# Replacements in an antibody Fv against tail fiber assembly protein

The target was tail fiber assembly protein: MVDGALVDAADYSRFYIDAVGVKHIEQHDETWQEIECGYSDVLIKDGSAWRLKTEKDVYQEQYKAVDDKRQSEYTQRVRPYLEEAEIKKHMGEQSEYDRLMDLAVQEREKIQTENPWPTPPTK

The starting Fv, numbered sequentially along each chain, was: VH: EVQLVQSGAEVKKPGASVKVSCEASGYSFTEGAMNWVRQATGQGPEWMGWMHPLLDETGYAQKFQGRVTLTGDTSISTAYMELSSLRSEDTAVYYCARGGKEDRERGGGPFDLWGRGTLVTVSS VL: DIVMTQSPSILSASVGDRVTITCRASQTYVFELAWYQQKPAEAPKLLIYKIPKLQSGVPSRFSGSGSGTEFTLTISSLQPDDFGIYYCQQSNETPSNFGQGTKVEIK

Predicted structure:
């Protein structure tokens, strides 16, 4: 559906894009950007303007999602070992410090295996 | 077969700029970040920054921020390092380097593949 | 920034010696530490990455150990080909800094 009306979107190759990214056949607001695209084309906002979403954009979004997930997991699953290790170091318990640091490394590697980076798009 | 091929040695005057190229061969240039490392005679390597041709991300060591520009041309699988406002202390061998299989997507080491280096000499 | 400090700066050794080089991080919690060997007029060669992992093609006499802020590279029996300069590098975060180097030379 375009502009709230039932239309055959396959008949159109040009749309006016409103402030929230909805495609319209007619320009109801002079500020709407005109884009040559198909109805099913996915758009992305790049700065103040709309453009076609590419495989590169998808890759960048997937990469950021994995990176955010890894950082969240490091905070939840690795930091507790680091905090305990620091306490053991201050108590002079070197053997426990070493054990906890090894656990921290192992957990970090497990998180990375569980959350692999996305495959880059082919050229 | 897998290699990084760098441009030849450069001699520059203070205040000039230099642009060093690094062509990736035998692997996909766009699959990972390219890093740049320099090494002055008798000193340890110094990491300068990274550029990822698909993520459109760059990162620079603060020491070089404002003077270094890292770019890439995916059509010829080539990375570039441009350093401006050259000084005599910029005399060094400049390397491009790539992360290992598990580390290619982000800047920083470890680096399992290095170019042969490009000597840049800055003298008046 | 994480500063990496190596010791000793110069190490004189004989073929067959067991050699140990130390790298210390300025911050607690370096998880990814690598070691490189550099010969004159060559780029550094990766030996050890994400301690203790050995890079493919590197002889098993090389080993890495350590955790937290203190790391070592050990050569169990020094060979003639092992003389050169060794560097550590942290890859926890950018800038991905190197140590200042340890020269291993013939005694």

All structures and effects on binding were computed, and none was measured experimentally.

## Light-chain T to Y at position 28

This replacement likely made the Fv a far looser binder than the parent sequence, the best design at that point. Light-chain T28 had no stable target contact, yet the candidate could not be placed reliably on the target. The contacts did not explain why.

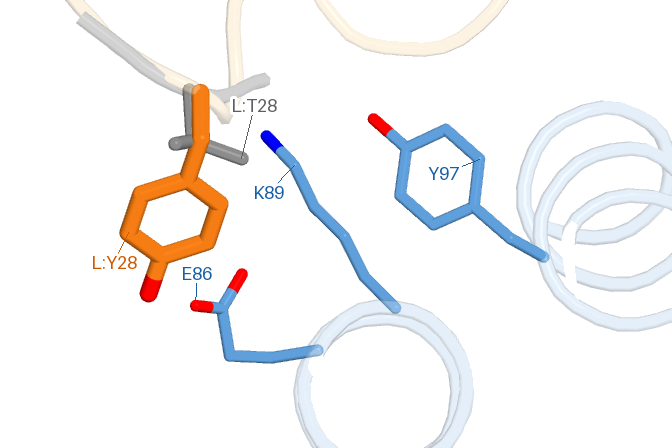
Light-chain T (gray) to Y (orange) at position 28, overlaid on the parent pose, with target E86, K89 and Y97 (blue). These views use one predicted model apiece and draw its polar contacts as dashes; the discussion ignores those that don't recur across predictions.

## Light-chain F to Y at position 31 and E to K at position 32

According to the model, this pair likely diminished binding greatly. Light-chain F31 had rested against target L82 and R108, while light-chain E32 formed a salt bridge with that arginine. No dependable complex emerged, possibly because lysine repelled the arginine or the added hydroxyl suited the nonpolar contact poorly.

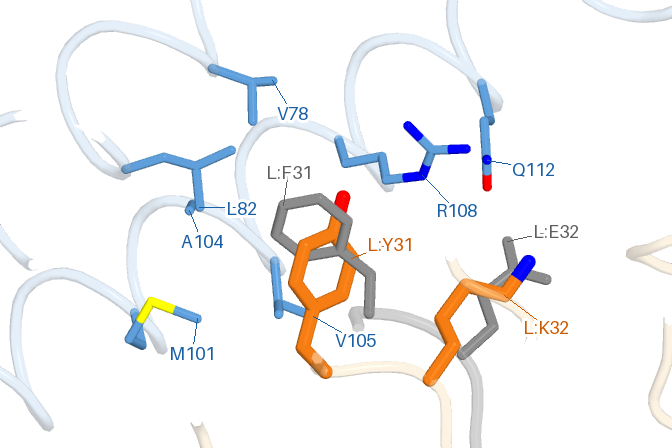
Light-chain F to Y at position 31 and E to K at position 32, with target L82 and R108.

## Heavy-chain L to I at position 55 and D to N at position 56; light-chain Y to W at position 29

For predicted binding, these replacements were very harmful, leaving the placement uncertain. Heavy-chain L55 had contacted target Y59, Q60 and Y63, heavy-chain D56 had paired with target K56, and light-chain Y29 had hydrogen-bonded to target E86 and the L82 backbone. Losing the aspartate's charge or the tyrosine's hydroxyl may have contributed.

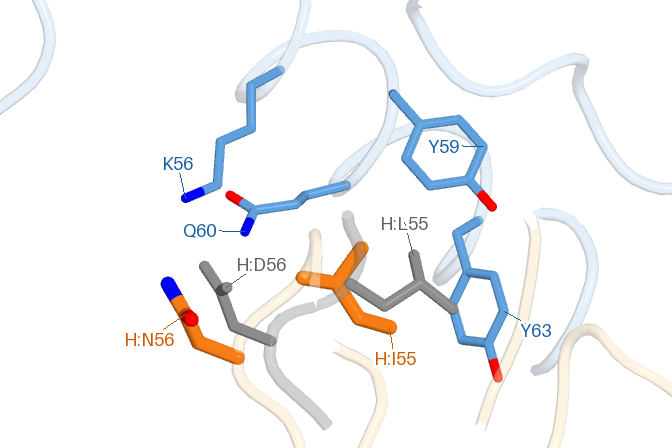
Heavy-chain L to I at position 55 and D to N at position 56, with target K56, Y59, Q60 and Y63.

## Heavy-chain R to S at position 104 and E to P at position 105

Should the Fv carry this pair, its affinity was expected to rise, and the candidate became the parent sequence. Serine grazed target Y63, replacing an arginine without stable contacts. Proline lay against target Y63 and W117, as glutamate had, but lacked its backbone hydrogen bond. Elsewhere, heavy-chain L54 reached target P120, and light-chain K50 hydrogen-bonded to target Q112. Proline may have stiffened CDR-H3, although neither replacement was isolated here.

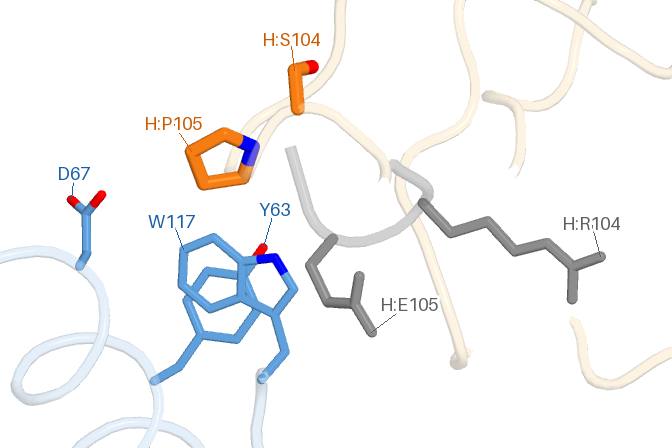
Heavy-chain R to S at position 104 and E to P at position 105, the parent overlaid on the new pose, with target Y63 and W117.

## Heavy-chain D to Y at position 56 and R to K at position 106; light-chain F to W at position 31

This candidate showed sharply reduced predicted binding and no reliable placement. Heavy-chain D56 and R106 had formed salt bridges with target K56 and D67, respectively, and light-chain F31 had nestled among target L82, A104, V105 and R108. Disrupted charge pairing and crowding by tryptophan were both plausible causes.

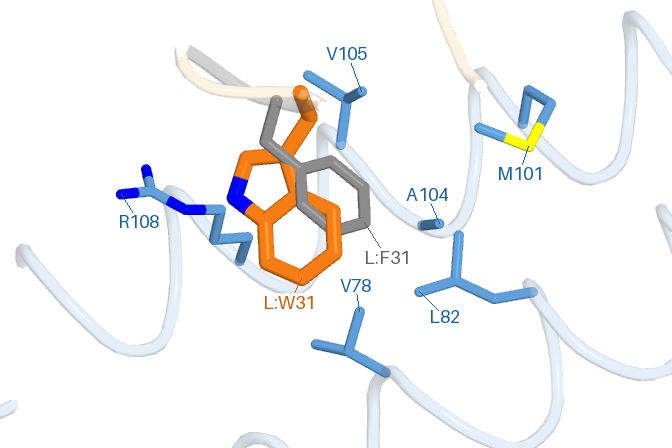
Light-chain F to W at position 31, with target L82, A104, V105 and R108.

## Heavy-chain L to D at position 54; light-chain Y to H at position 29 and F to W at position 31

These replacements likely made a much looser binder, whose position remained unresolved. Heavy-chain L54 had contacted target K56, Y59, P120 and P121, a ring-rich patch where burying aspartate could be costly. Light-chain histidine may also have failed to reproduce tyrosine's contacts with target L82, E86 and M101, while tryptophan again added bulk.

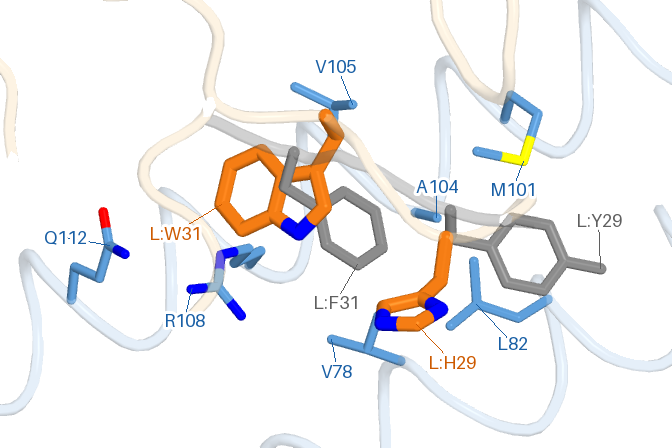
Light-chain Y to H at position 29 and F to W at position 31, overlaid on the parent pose, with target L82, M101 and R108.

## Heavy-chain R to L at position 106

The model indicated that this replacement likely diminished binding severely, and it gave no trustworthy complex. Leucine could not retain arginine's salt bridge with target D67, suggesting that this parent relied on a long, charged side chain here.

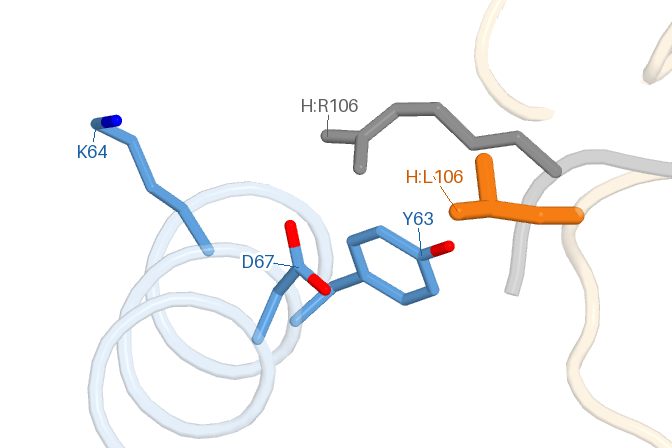
Heavy-chain R to L at position 106, with target Y63, K64 and D67.

## Heavy-chain L to H at position 55; light-chain F to L at position 31 and K to L at position 50

For modelled binding, this combination was harmful. The Fv shifted, and heavy-chain H55 hydrogen-bonded to target Y59 and the K56 backbone but lost leucine's contacts with target Q60 and Y63. Light-chain position 31 lost target A104 and V105, while position 50 traded its hydrogen bond to target Q112 for contact with V105 and R108. The new contacts apparently did not compensate.

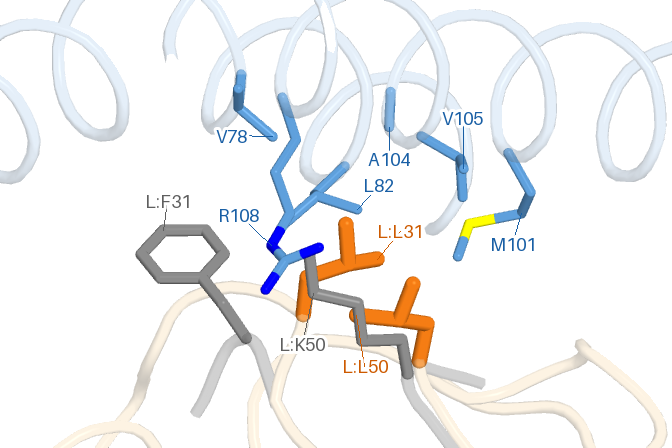
Light-chain F to L at position 31 and K to L at position 50, the parent overlaid on the new pose, with target L82, V105 and R108.

## Light-chain Y to R at position 29, E to Y at position 32 and K to E at position 50

With these replacements, affinity was expected to fall. In a shifted complex, light-chain positions 29 and 50 lost their stable contacts. Light-chain Y32 hydrogen-bonded to target R108 and Q112, perhaps a poor exchange for glutamate's salt bridge.

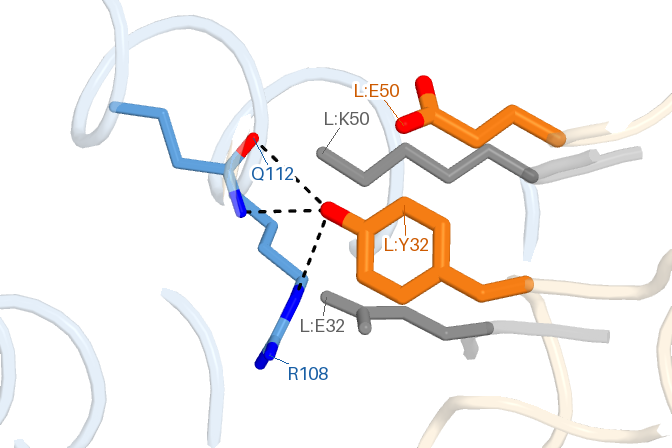
Light-chain E to Y at position 32 and K to E at position 50, with target R108 and Q112.

## Heavy-chain L to I at position 54 and L to T at position 55

This candidate showed reduced predicted binding. Isoleucine lost contact with target Y59 and P120, along with a backbone hydrogen bond to target Q60, and the shorter threonine no longer reached target Y63. Less complete coverage of this surface may have been responsible.

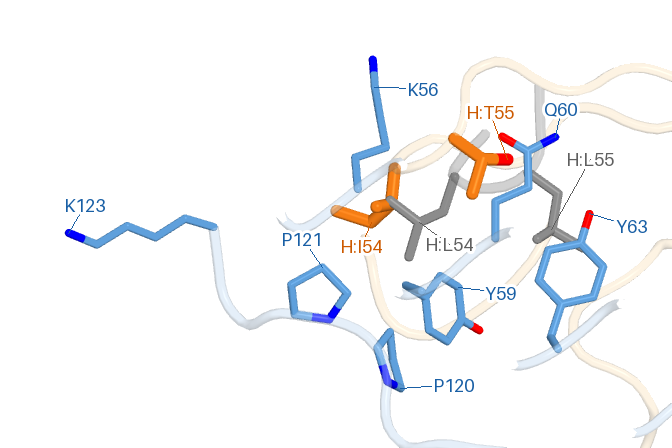
Heavy-chain L to I at position 54 and L to T at position 55, with target Y59, Q60, Y63 and P120.

## Heavy-chain P to L at position 105; light-chain K to R at position 53

This pair likely made the Fv a looser binder than the parent sequence. Leucine retained contact with target Y63 and W117, and arginine formed a salt bridge with target E109, which lysine had only brushed. The contacts therefore left the decline unexplained.

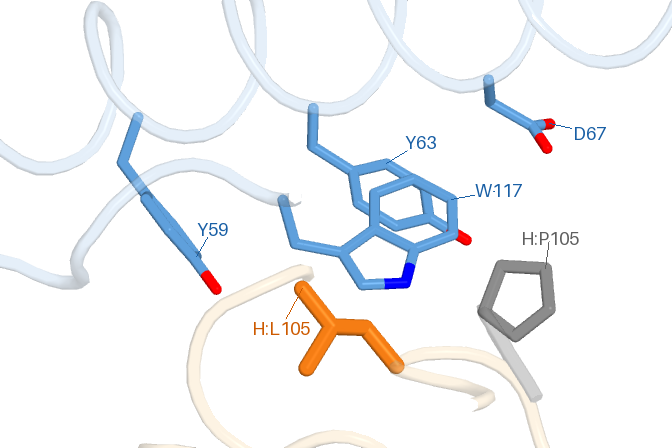
Heavy-chain P to L at position 105, with target Y63 and W117.

## Heavy-chain E to K at position 57

According to the model, this replacement likely enhanced binding, and it joined the parent sequence. Glutamate had lacked a stable partner, whereas lysine lay against target Y63. Its positive charge may also have suited nearby target D67. Heavy-chain R106 lost its salt bridge to that residue, so the bridge appeared dispensable here.

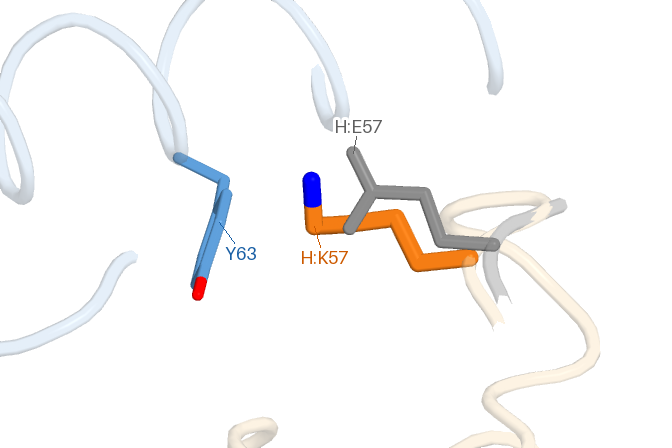
Heavy-chain E to K at position 57, with target Y63.

## Heavy-chain E to I at position 31 and L to I at position 55; light-chain F to L at position 31

For predicted binding, these replacements were beneficial, and all were carried forward. Heavy-chain I31 settled against target P120, which glutamate had scarcely reached, and heavy-chain I55 preserved leucine's contacts. Light-chain L31 touched target A104 and V105 as well as L82 and R108, phenylalanine's partners in this parent. Heavy-chain H52 also gained a hydrogen bond to target Y59. Better nonpolar fit was plausible, but no single replacement could be credited.

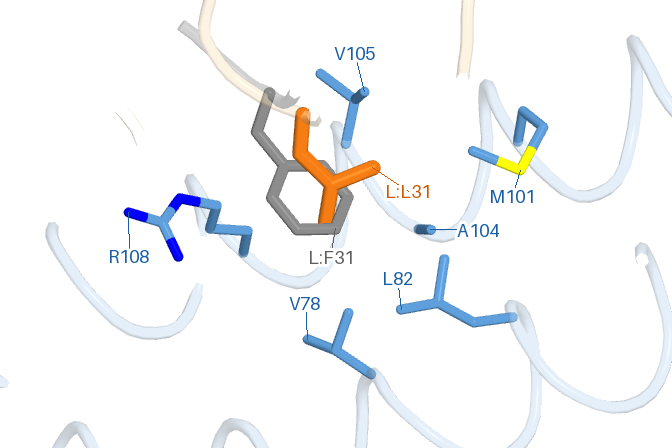
Light-chain F to L at position 31, with target L82, A104, V105 and R108.

## Light-chain L to Y at position 31

This candidate showed greatly reduced predicted binding. Tyrosine kept contact with target L82 and R108 but lost A104 and V105, and light-chain N92 lost its backbone hydrogen bond to target R108. The larger, hydroxyl-bearing ring probably fitted this mostly nonpolar patch poorly.

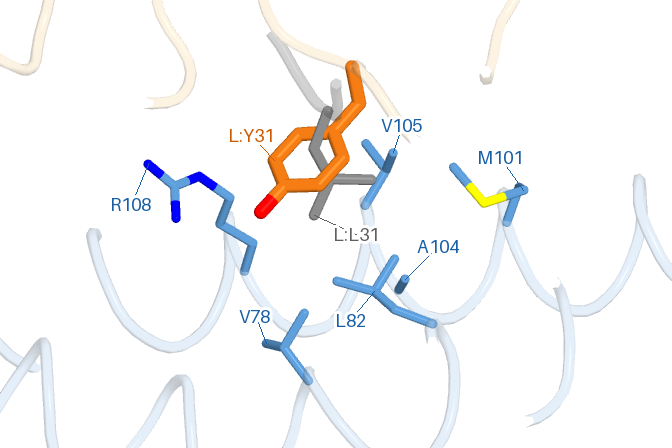
Light-chain L to Y at position 31, with target L82, A104, V105 and R108.

## Heavy-chain P to E at position 105; light-chain Y to V at position 29

Should the Fv carry this pair, its affinity was expected to hold roughly steady, and the parent sequence was retained. Glutamate reproduced proline's contacts with target Y63 and W117, suggesting that proline was not essential. Light-chain Y29 had by then only grazed target L82, and valine made no stable contact. Light-chain V30 took over from its neighbour L31 against target L82 and A104.

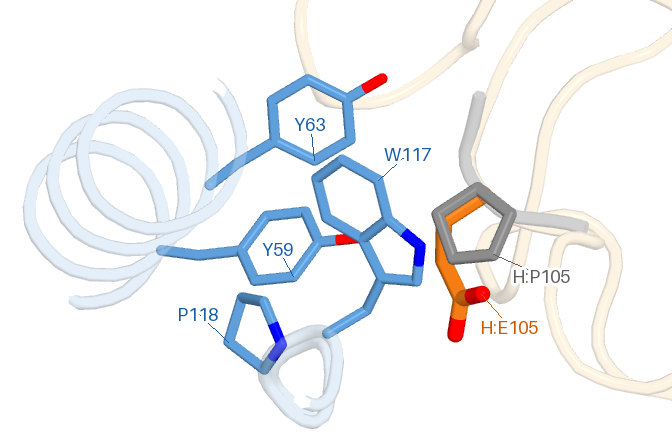
Heavy-chain P to E at position 105, with target Y63 and W117.

## The retained replacements

The best design carried heavy-chain I31, I55, K57, S104 and P105 with light-chain L31: VH: EVQLVQSGAEVKKPGASVKVSCEASGYSFTIGAMNWVRQATGQGPEWMGWMHPLIDKTGYAQKFQGRVTLTGDTSISTAYMELSSLRSEDTAVYYCARGGKEDSPRGGGPFDLWGRGTLVTVSS VL: DIVMTQSPSILSASVGDRVTITCRASQTYVLELAWYQQKPAEAPKLLIYKIPKLQSGVPSRFSGSGSGTEFTLTISSLQPDDFGIYYCQQSNETPSNFGQGTKVEIK

Its predicted binding was far better than that of the starting Fv, with moderate confidence in the interface.

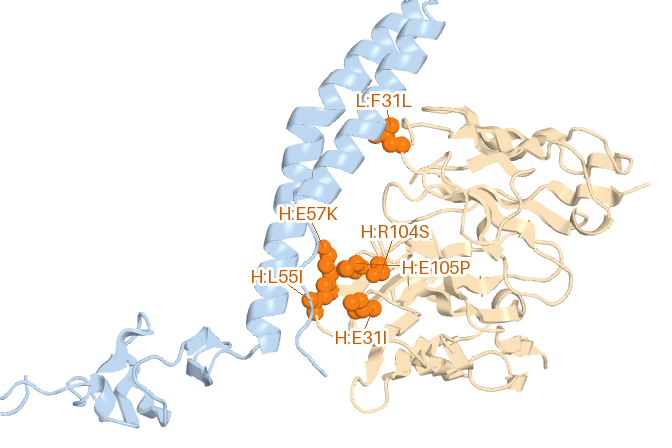
The final complex, with the target pale blue, the Fv pale orange and the replaced side chains as orange spheres.

The predictions favored nonpolar side chains on two target patches. Heavy-chain I31, L54, I55 and P105 covered target Y59, Y63, W117, P120 and P121, although glutamate also appeared acceptable at position 105. Light-chain L31 lay among target L82, A104, V105 and R108. Around these patches, complementary charges paired heavy-chain K57 and D103 with target D67 and R70, and light-chain E32 and K53 with target R108 and E109, respectively. Light-chain K50 hydrogen-bonded to target Q112.

The clearest choices to avoid were tyrosine at light-chain position 28 or 31 and leucine at heavy-chain position 106, each strongly disfavored alone. Tryptophan at light-chain position 31, loss of the light-chain E32 charge and polar residues at heavy-chain positions 54 and 55 were also disfavored, but were seen only alongside other replacements.